Student: The target is the methicillin resistance regulatory protein MecI: MRLSNSELNVMEVIWNEKYINERNEIQALEVAKVLEKELGWKRNTTYTVLKKLIDKGAIERYYPNYTIKPLVSKEEIAITETERLIDGIFKGSAINYLSTFLSTKKLSSKDIEEIKKMLDKLDKA

The starting minibinder is: NEESESESDETDKEFERFLQYIKIWTRVMVERLMNPTSDDPEVKKYLKKLRRKFKRDMLKIVEGFAQ

Folding the sequences together gives this model.
């Protein structure tokens, strides 16, 4: 499943423990309020993207209220998106995209050390 | 409002998302490589090669973007 940046903005609200209830659910109005506050999205924009996410099978809507539950996890989407980009890097097709996108951004030394610590576990075996 | 934040803020959000997803993926891949479902000695030998290759390739990616 491939999600646009706008769709990921919505999903990150739906995945966020700050906004969801004990049943891992959130109302569409609450999603719209968060995205209006954080990104300035009009409510119609949020509802349009929610409909796209329902059509893709990324979220489920409950009746009669517009209550939402995610059908895909952040881990599932992160794995899919990262594997797509990494496959492009090793085949060379995405190197230009990553070079352009990341040319103005650099990984911090803290982020590099965090990733290196994860990778160091591989030496244990 | 779709344009309440600048384009640089959207790019910063996309970069932070990309970084978060790579960290999640790296953690999951390390866990998979360190916890094989098979005790077959040939699978273990192959996994040892995969661990080395994965670490080398990931360090190349991460350190390439640090410069």
């Amino acid at each position: 499943m491939r999600l646009s940046n706008s769709e990921l903005n919505v999903m990150e609200v739906i995945w966020n423990e700050k906004y969801i209830n004990e049943r891992n659910e959130i109302q569409a109005l609450e999603v719209a309020k968060v995205l209006e506050k954080e990104l300035g999205w009009k409510r119609n924009t949020t509802y349009t993207v929610l409909k796209k996410l329902i059509d893709k099978g990324a979220i489920e809507r409950y009746y009669p209220n517009y209550t939402i539950k995610p059908l895909v996890s952040k881990e599932e989407i992160a794995i899919t998106e990262t594997e797509r980009l990494i496959d492009g890097i090793f085949k060379g097709s995405a190197i230009n995209y990553l070079s352009t996108f990341l040319s103005t951004k650099k990984l911090s030394s803290k982020d590099i050390e965090e990733i290196k610590k994860m990778l160091d576990k591989l030496d244990k075996a | 409002n779709e344009e309440s934040e600048s384009e640089s803020d959207e790019t910063d959000k996309e970069f932070e998302r990309f970084l978060q997803y790579i960290k999640i993926w790296t953690r999951v891949m390390v866990e998979r490589l360190m916890n094989p479902t098979s005790d077959d000695p040939e699978v273990k030998k192959y996994l040892k090669k995969l661990r080395r290759k994965f670490k080398r390739d990931m360090l190349k990616i991460v350190e390439g973007f640090a410069q």

Tutor: All structures and binding effects here are computed, not measured in a laboratory.

Student: Binder Leu19 touches target Leu107, and Trp25 touches target Ile79, Thr82, Glu83 and Ile86. If I introduce Leu19→Ala/Trp25→Tyr, does predicted binding go down?

Tutor: No, it rises sharply, making this mutant the reference. Tyr25 keeps those partners, while Ala19 only grazes MecI. Smaller side chains may let the helices settle closer, though neither change can be credited alone.

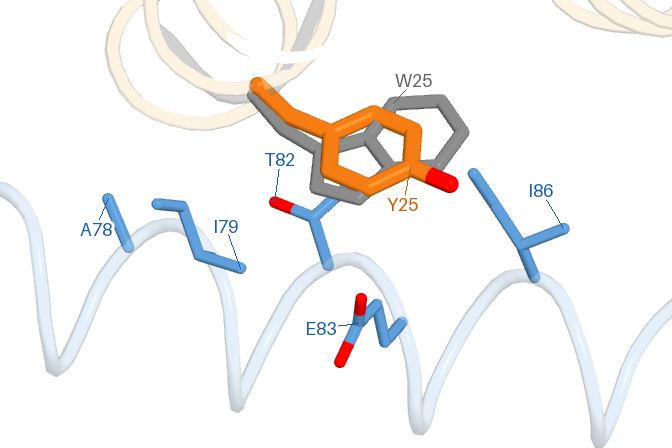
Trp25→Tyr near target Ile79, Thr82 and Ile86, with the old side chain gray, the new orange and target residues blue. Here and below, any dashes link polar atoms that lie close in one sampled model; the text follows the consensus of the predictions, so the two can differ.

Student: Gln20 hydrogen-bonds to MecI's Lys74, Arg27 pairs with its Glu75, and Val30 touches its Lys121 and Leu122. Is Gln20→Glu/Arg27→Ile/Val30→Tyr a help or a hindrance?

Tutor: A major predicted hindrance. Glu20 pairs with Lys74 but approaches MecI's negative Glu12, and Ile27 loses the salt bridge. Those costs may outweigh Tyr30 reaching target Met118.

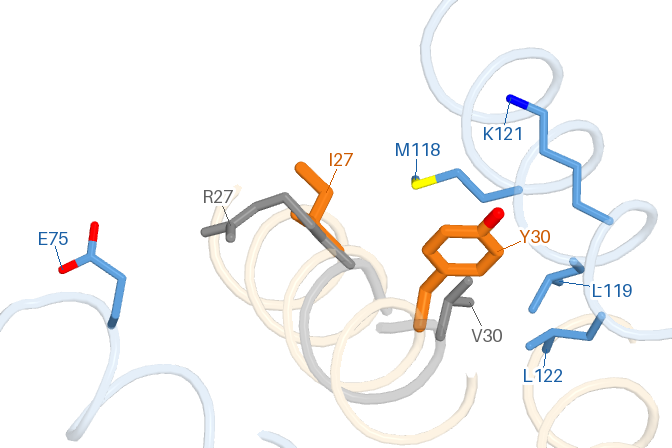
Val30→Tyr and Arg27→Ile beside target Glu75, Met118 and Leu122.

Student: Phe54 and Leu59 both rest on MecI's Leu119. Is binding preserved with Phe54→Glu/Leu59→Phe?

Tutor: No, it's predicted to fall steeply. Phe59 keeps the old contacts, but Glu54 leaves Leu119. A carboxylate probably suits this greasy patch poorly.

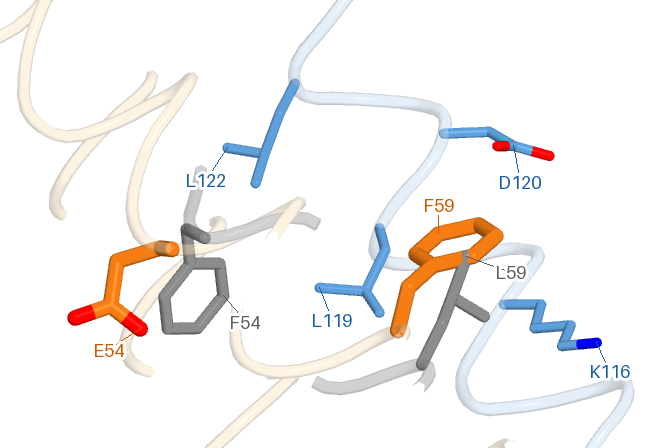
Leu59→Phe and Phe54→Glu near target Lys116 and Leu119.

Student: Glu14 and Arg17 hydrogen-bond to MecI's Asn5, Arg17 also to its Asn9, and Gly64 grazes its Leu102. Does Glu14→Ile/Arg17→Asn/Gly64→Glu leave affinity intact?

Tutor: No, predicted affinity plunges. None of the new residues holds a steady contact. Isoleucine's side chain cannot hydrogen-bond, and asparagine likely lacks arginine's reach.

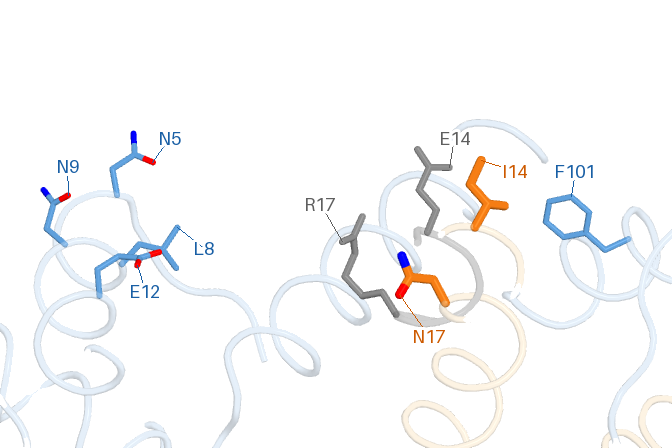
Arg17→Asn and Glu14→Ile facing target Asn5 and Asn9.

Student: Besides Arg17's bonds, Arg32 brushes target Ile79, and Val62 meets target Ile112 and Ile115. What does Arg17→Ile/Arg32→Phe/Val62→Ile do to the complex?

Tutor: It weakens it greatly in the prediction. No reliable arrangement emerges, so contacts cannot explain why.

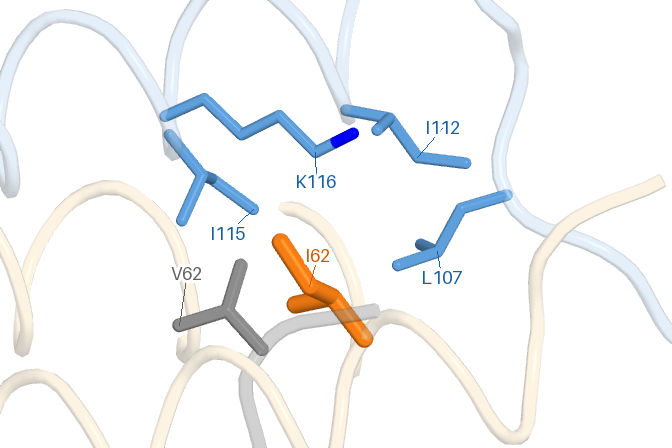
Val62→Ile near target Ile112 and Ile115.

Student: Glu10 hydrogen-bonds to MecI's Trp41, while Phe18 and Leu33 touch its Leu85 and Leu122, respectively. How does Glu10→Ser/Phe18→Leu/Leu33→Glu compare with the reference?

Tutor: It probably underperforms badly. Ser10 and Leu18 lose their hold, perhaps being too short, and Glu33 puts a charge against Leu122.

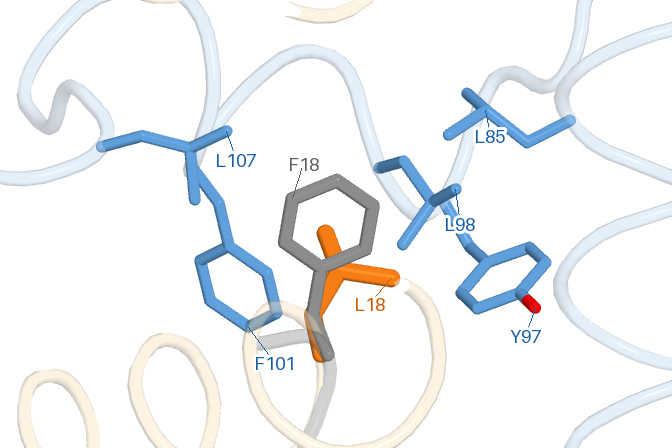
Phe18→Leu near target Leu85 and Phe101.

Student: Gln20 and Arg27 engage MecI's Lys74 and Glu75, and Phe65 nestles among its Leu98, Phe101, Leu102 and Leu107. With Gln20→Arg/Arg27→Ser/Phe65→Trp, does binding go down?

Tutor: Yes, it's predicted to drop heavily. The binder's placement is too uncertain to read contacts, so crowding by tryptophan or repulsion from Lys74 remain guesses.

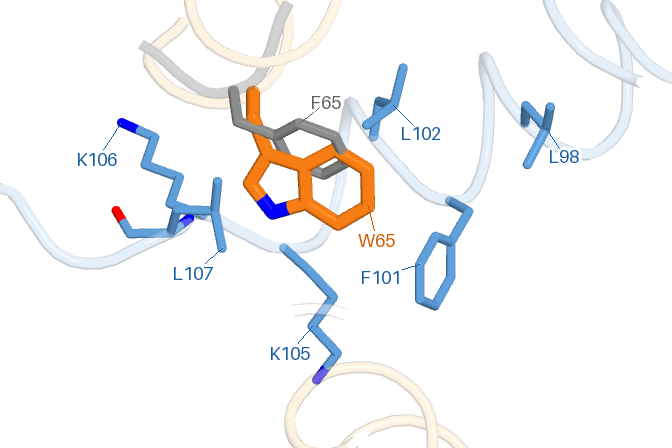
Phe65→Trp among target Leu98, Phe101 and Leu107.

Student: Lys13 contacts MecI's Glu38 and Leu39, and Thr26 its Met118 and Leu119. What's your verdict on Lys13→Arg/Thr26→Ile?

Tutor: A predicted help, and the new reference. Arg13 keeps Leu39 but loses the Glu38 salt bridge, while Ile26 adds target Ile115. Replacing a hydroxyl with hydrocarbon plausibly suits that nonpolar surface, although the changes aren't separated.

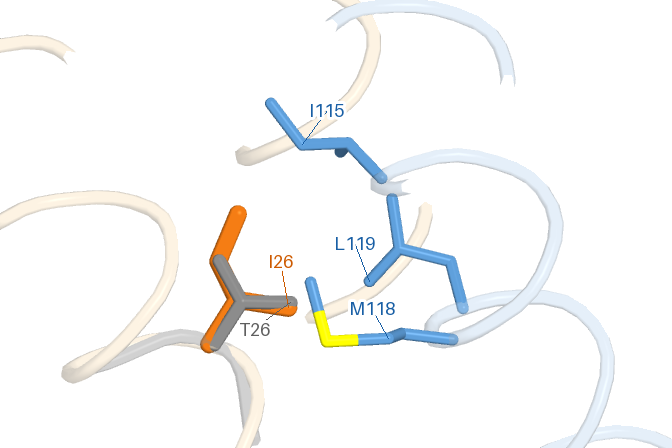
Thr26→Ile against target Ile115, Met118 and Leu119.

Student: Arg51 touches MecI's Leu122 and Ala125, Phe54 its Leu119, and Lys55 pairs with its Asp120 and Asp123. Does binding survive Arg51→His/Phe54→Asp/Lys55→His?

Tutor: Predicted binding is greatly reduced, and the binder shifts. His51 disengages, Asp54 moves to target Ile95, and His55 forms no salt bridges. Mostly neutral histidine likely substitutes poorly for lysine here.

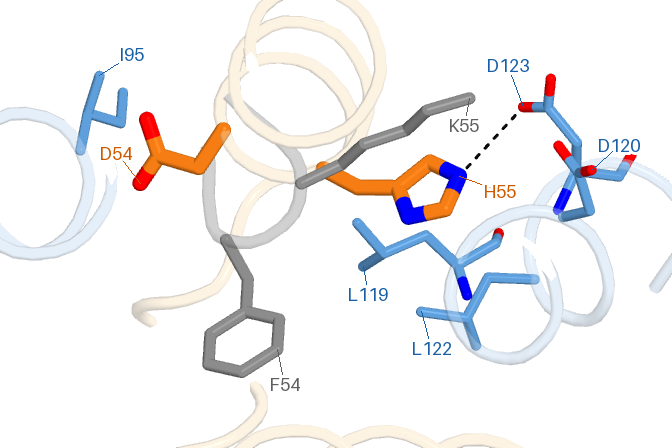
Lys55→His and Phe54→Asp near target Ile95, Leu119 and Asp123.

Student: Arg17 bonds to MecI's Asn5, Asn9 and Glu12, and Tyr25 lies against its Ile79 and Ile86. Does Arg17→Lys/Tyr25→Glu leave affinity intact?

Tutor: No, computed affinity falls sharply and the binder moves. Lys17 loses contact, and Glu25 merely skims target Leu85 and Ile89. Charge alone seemingly cannot replace arginine's branched head, and glutamate lacks a ring for packing.

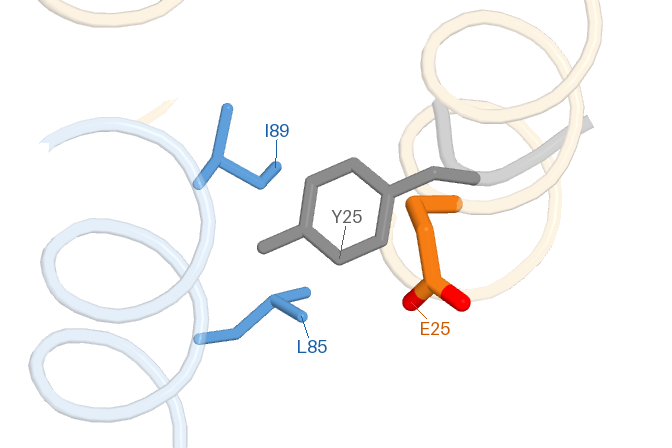
Tyr25→Glu near target Leu85 and Ile89, with the old binder overlaid on the new pose.

Student: Ile26 covers MecI's Ile115, Met118 and Leu119, Arg27 pairs with its Glu75, and Asp57 touches its Phe90. What does Ile26→Val/Arg27→Leu/Asp57→Glu do?

Tutor: It markedly weakens the modelled complex. Val26 keeps its partners, Glu57 only brushes Phe90, and Leu27 forfeits the salt bridge, again a plausible cost.

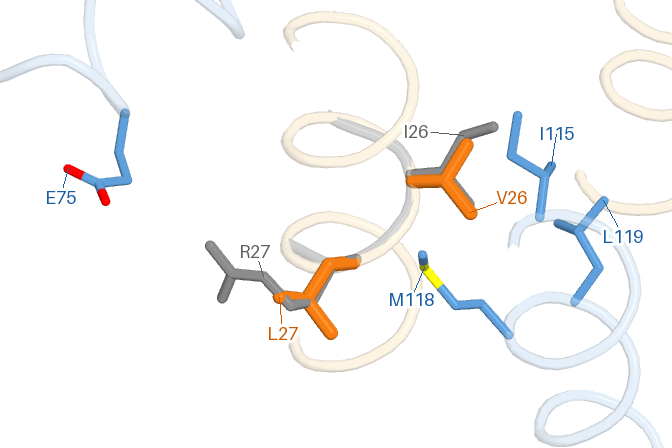
Ile26→Val and Arg27→Leu near target Glu75 and Met118.

Student: Arg17 has its polar network, and Met58 touches target Ile86 and Leu119. How does Arg17→Ile/Met58→Leu compare?

Tutor: It probably underperforms the reference. Ile17 touches target Glu12 without bonding, and Leu58 loses Ile86. New polar contacts from binder Glu10 and Arg13 may soften the loss.

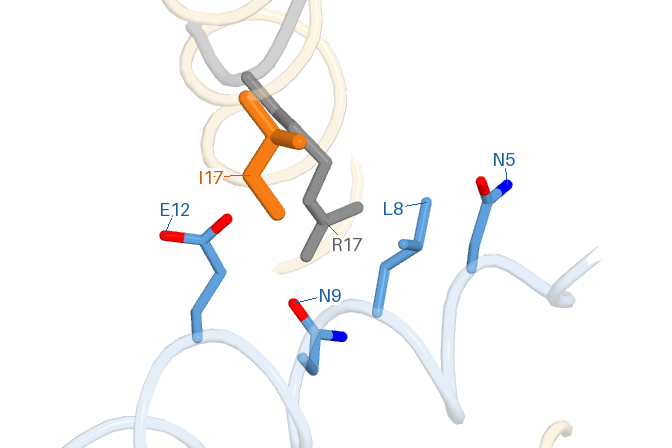
Arg17→Ile facing target Asn5, Asn9 and Glu12.

Student: Arg17 and Arg27 pair with MecI's Glu12 and Glu75, and Gln67 makes a backbone hydrogen bond with its Lys106. With Arg17→His/Arg27→His/Gln67→Asn, does binding go down?

Tutor: Yes, predicted binding drops. His17 retains a hydrogen bond to target Asn5, but the salt bridges and the Lys106 bond vanish, suggesting histidine only partly replaces arginine.

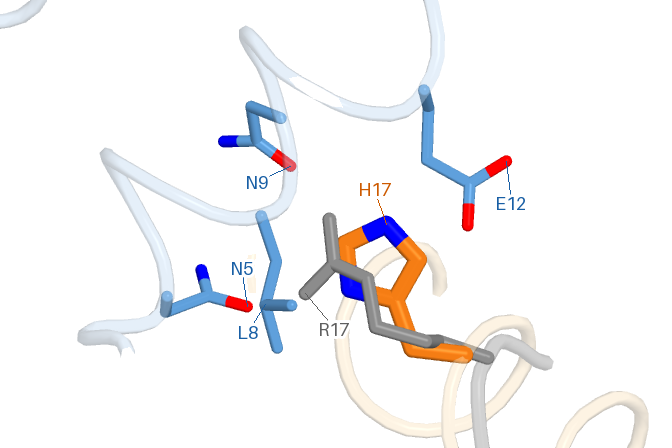
Arg17→His beside target Asn5 and Glu12.

Student: Gln20 bonds to MecI's Lys74, and Arg51 touches its Leu122 and Ala125. Does Gln20→Asn/Arg51→Pro help or hinder?

Tutor: It's a predicted hindrance. The shorter Asn20 loses Lys74. Pro51 keeps its contacts but may strain the binder's helix.

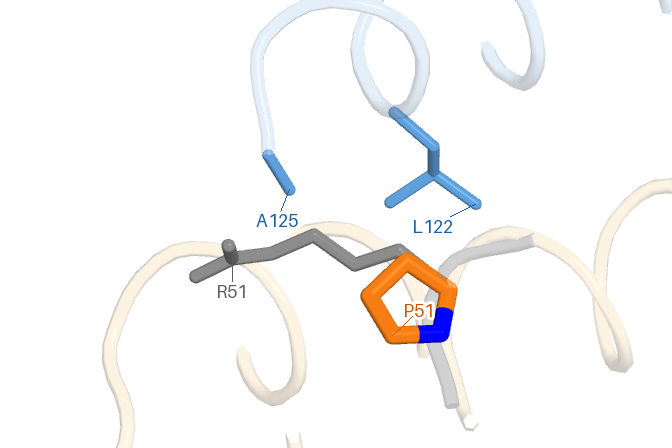
Arg51→Pro beside target Leu122 and Ala125.

Student: Ser4 has no steady partner, Gly64 grazes MecI's Leu102, and Ala66 its Lys106 and Ile112. Is binding preserved with Ser4→Gly/Gly64→Ile/Ala66→Ser?

Tutor: Preserved and improved, by prediction, so this becomes the reference. The new residues hardly touch MecI, but binder Glu3 now reaches target Trp41 and Thr45. Glycine may free that end, though other contacts are lost and the cause is unclear.

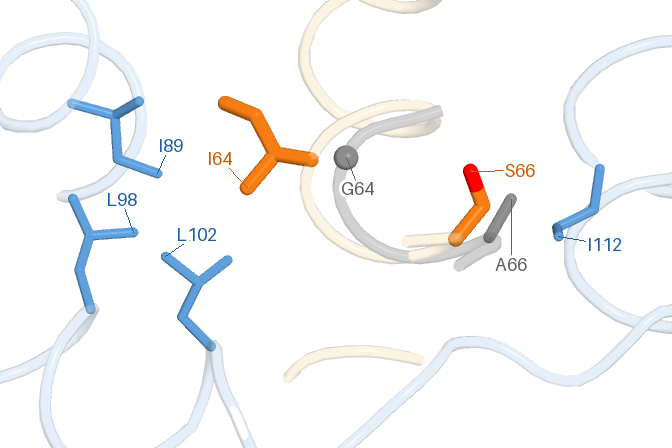
Ala66→Ser and Gly64→Ile near target Ile89, Leu102 and Ile112.

Student: Arg13 contacts MecI's Asn9 and Leu39, Ala19 skims its Leu107, and Lys23 pairs with its Asp111 and Glu114. Does Arg13→Glu/Ala19→Glu/Lys23→Gly leave affinity intact?

Tutor: No, expected affinity drops steeply. Glu13 loses Leu39, Gly23 loses the salt bridges, and Glu19 approaches Asp111. That acidic patch probably repels added negative charge.

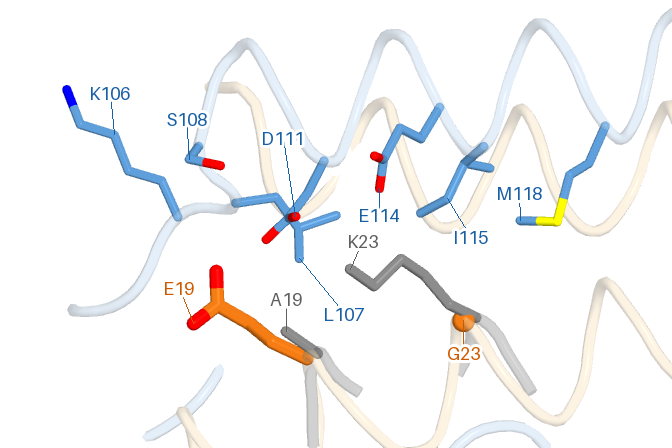
Lys23→Gly and Ala19→Glu near target Asp111 and Glu114.

Student: Glu3 touches MecI's Trp41 and Thr45, Phe15 its Lys105, Lys106 and Leu107, and Arg51 its Leu122 and Ala125. What does Glu3→Asn/Phe15→Tyr/Arg51→Lys do?

Tutor: It greatly weakens the predicted complex. Asn3 keeps only Trp41, Tyr15 only Lys105, and Lys51 only Leu122. Even conservative changes apparently disturb the fit.

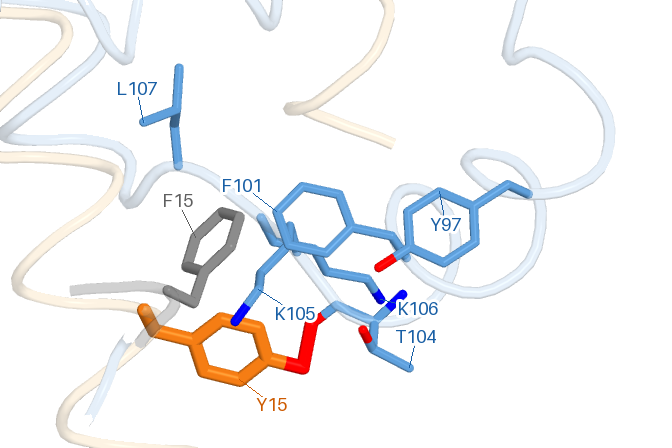
Phe15→Tyr near target Lys105, Lys106 and Leu107.

Student: Glu14 bonds to MecI's Asn5, while Tyr21 bonds to its Glu12 and touches its Lys74 and Ala78. How does Glu14→Tyr/Tyr21→Arg compare?

Tutor: It probably falls far below the reference. Tyr14 only grazes Asn5, and Arg21 leaves Glu12, lying against target Ala78 and Glu81. The lost hydrogen bonds may be responsible.

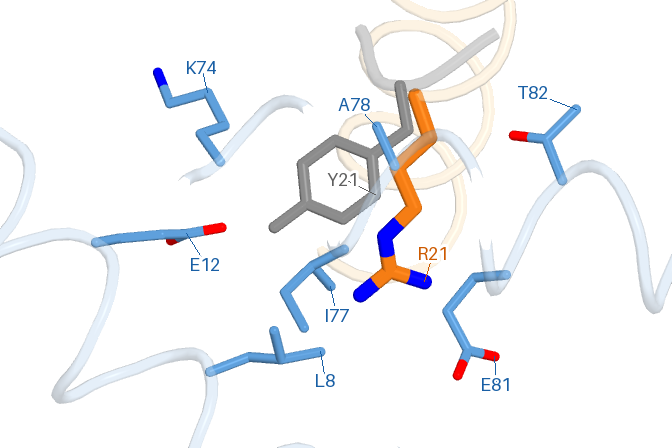
Tyr21→Arg near target Glu12, Ala78 and Glu81.

Student: Which design comes out best?

Tutor: The one carrying Ser4→Gly/Lys13→Arg/Leu19→Ala/Trp25→Tyr/Thr26→Ile/Gly64→Ile/Ala66→Ser, predicted to bind far better than the start: NEEGESESDETDREFERFAQYIKIYIRVMVERLMNPTSDDPEVKKYLKKLRRKFKRDMLKIVEIFSQ

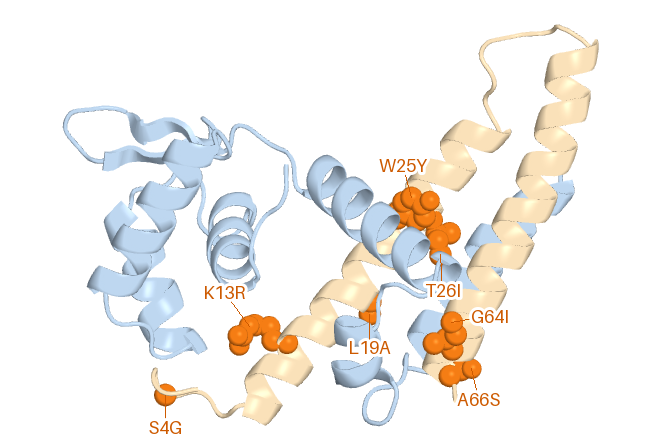
The final complex, with MecI pale blue, the binder pale orange and changed side chains as orange spheres.

Student: What does MecI want from a binder?

Tutor: The predictions favor a hydrophobic core: binder Tyr25 against target Ile79 and Ile86, Ile26, Phe54 and Met58 around target Leu119, Phe18 on target Leu85, and Phe15 and Phe65 by target Leu107, with a small residue at binder position 19.

Around it, they favor polar side chains with reach. Binder Glu14, Arg17, Gln20 and Tyr21 serve target Asn5, Asn9, Glu12 and Lys74, while binder Lys23, Arg27 and Lys55 meet MecI's acidic residues.

They disfavor acids at binder positions 19, 25 and 54, shortening those polar side chains, and replacing Arg17 or Arg27. Since every mutant combines changes, each single-position preference remains an inference.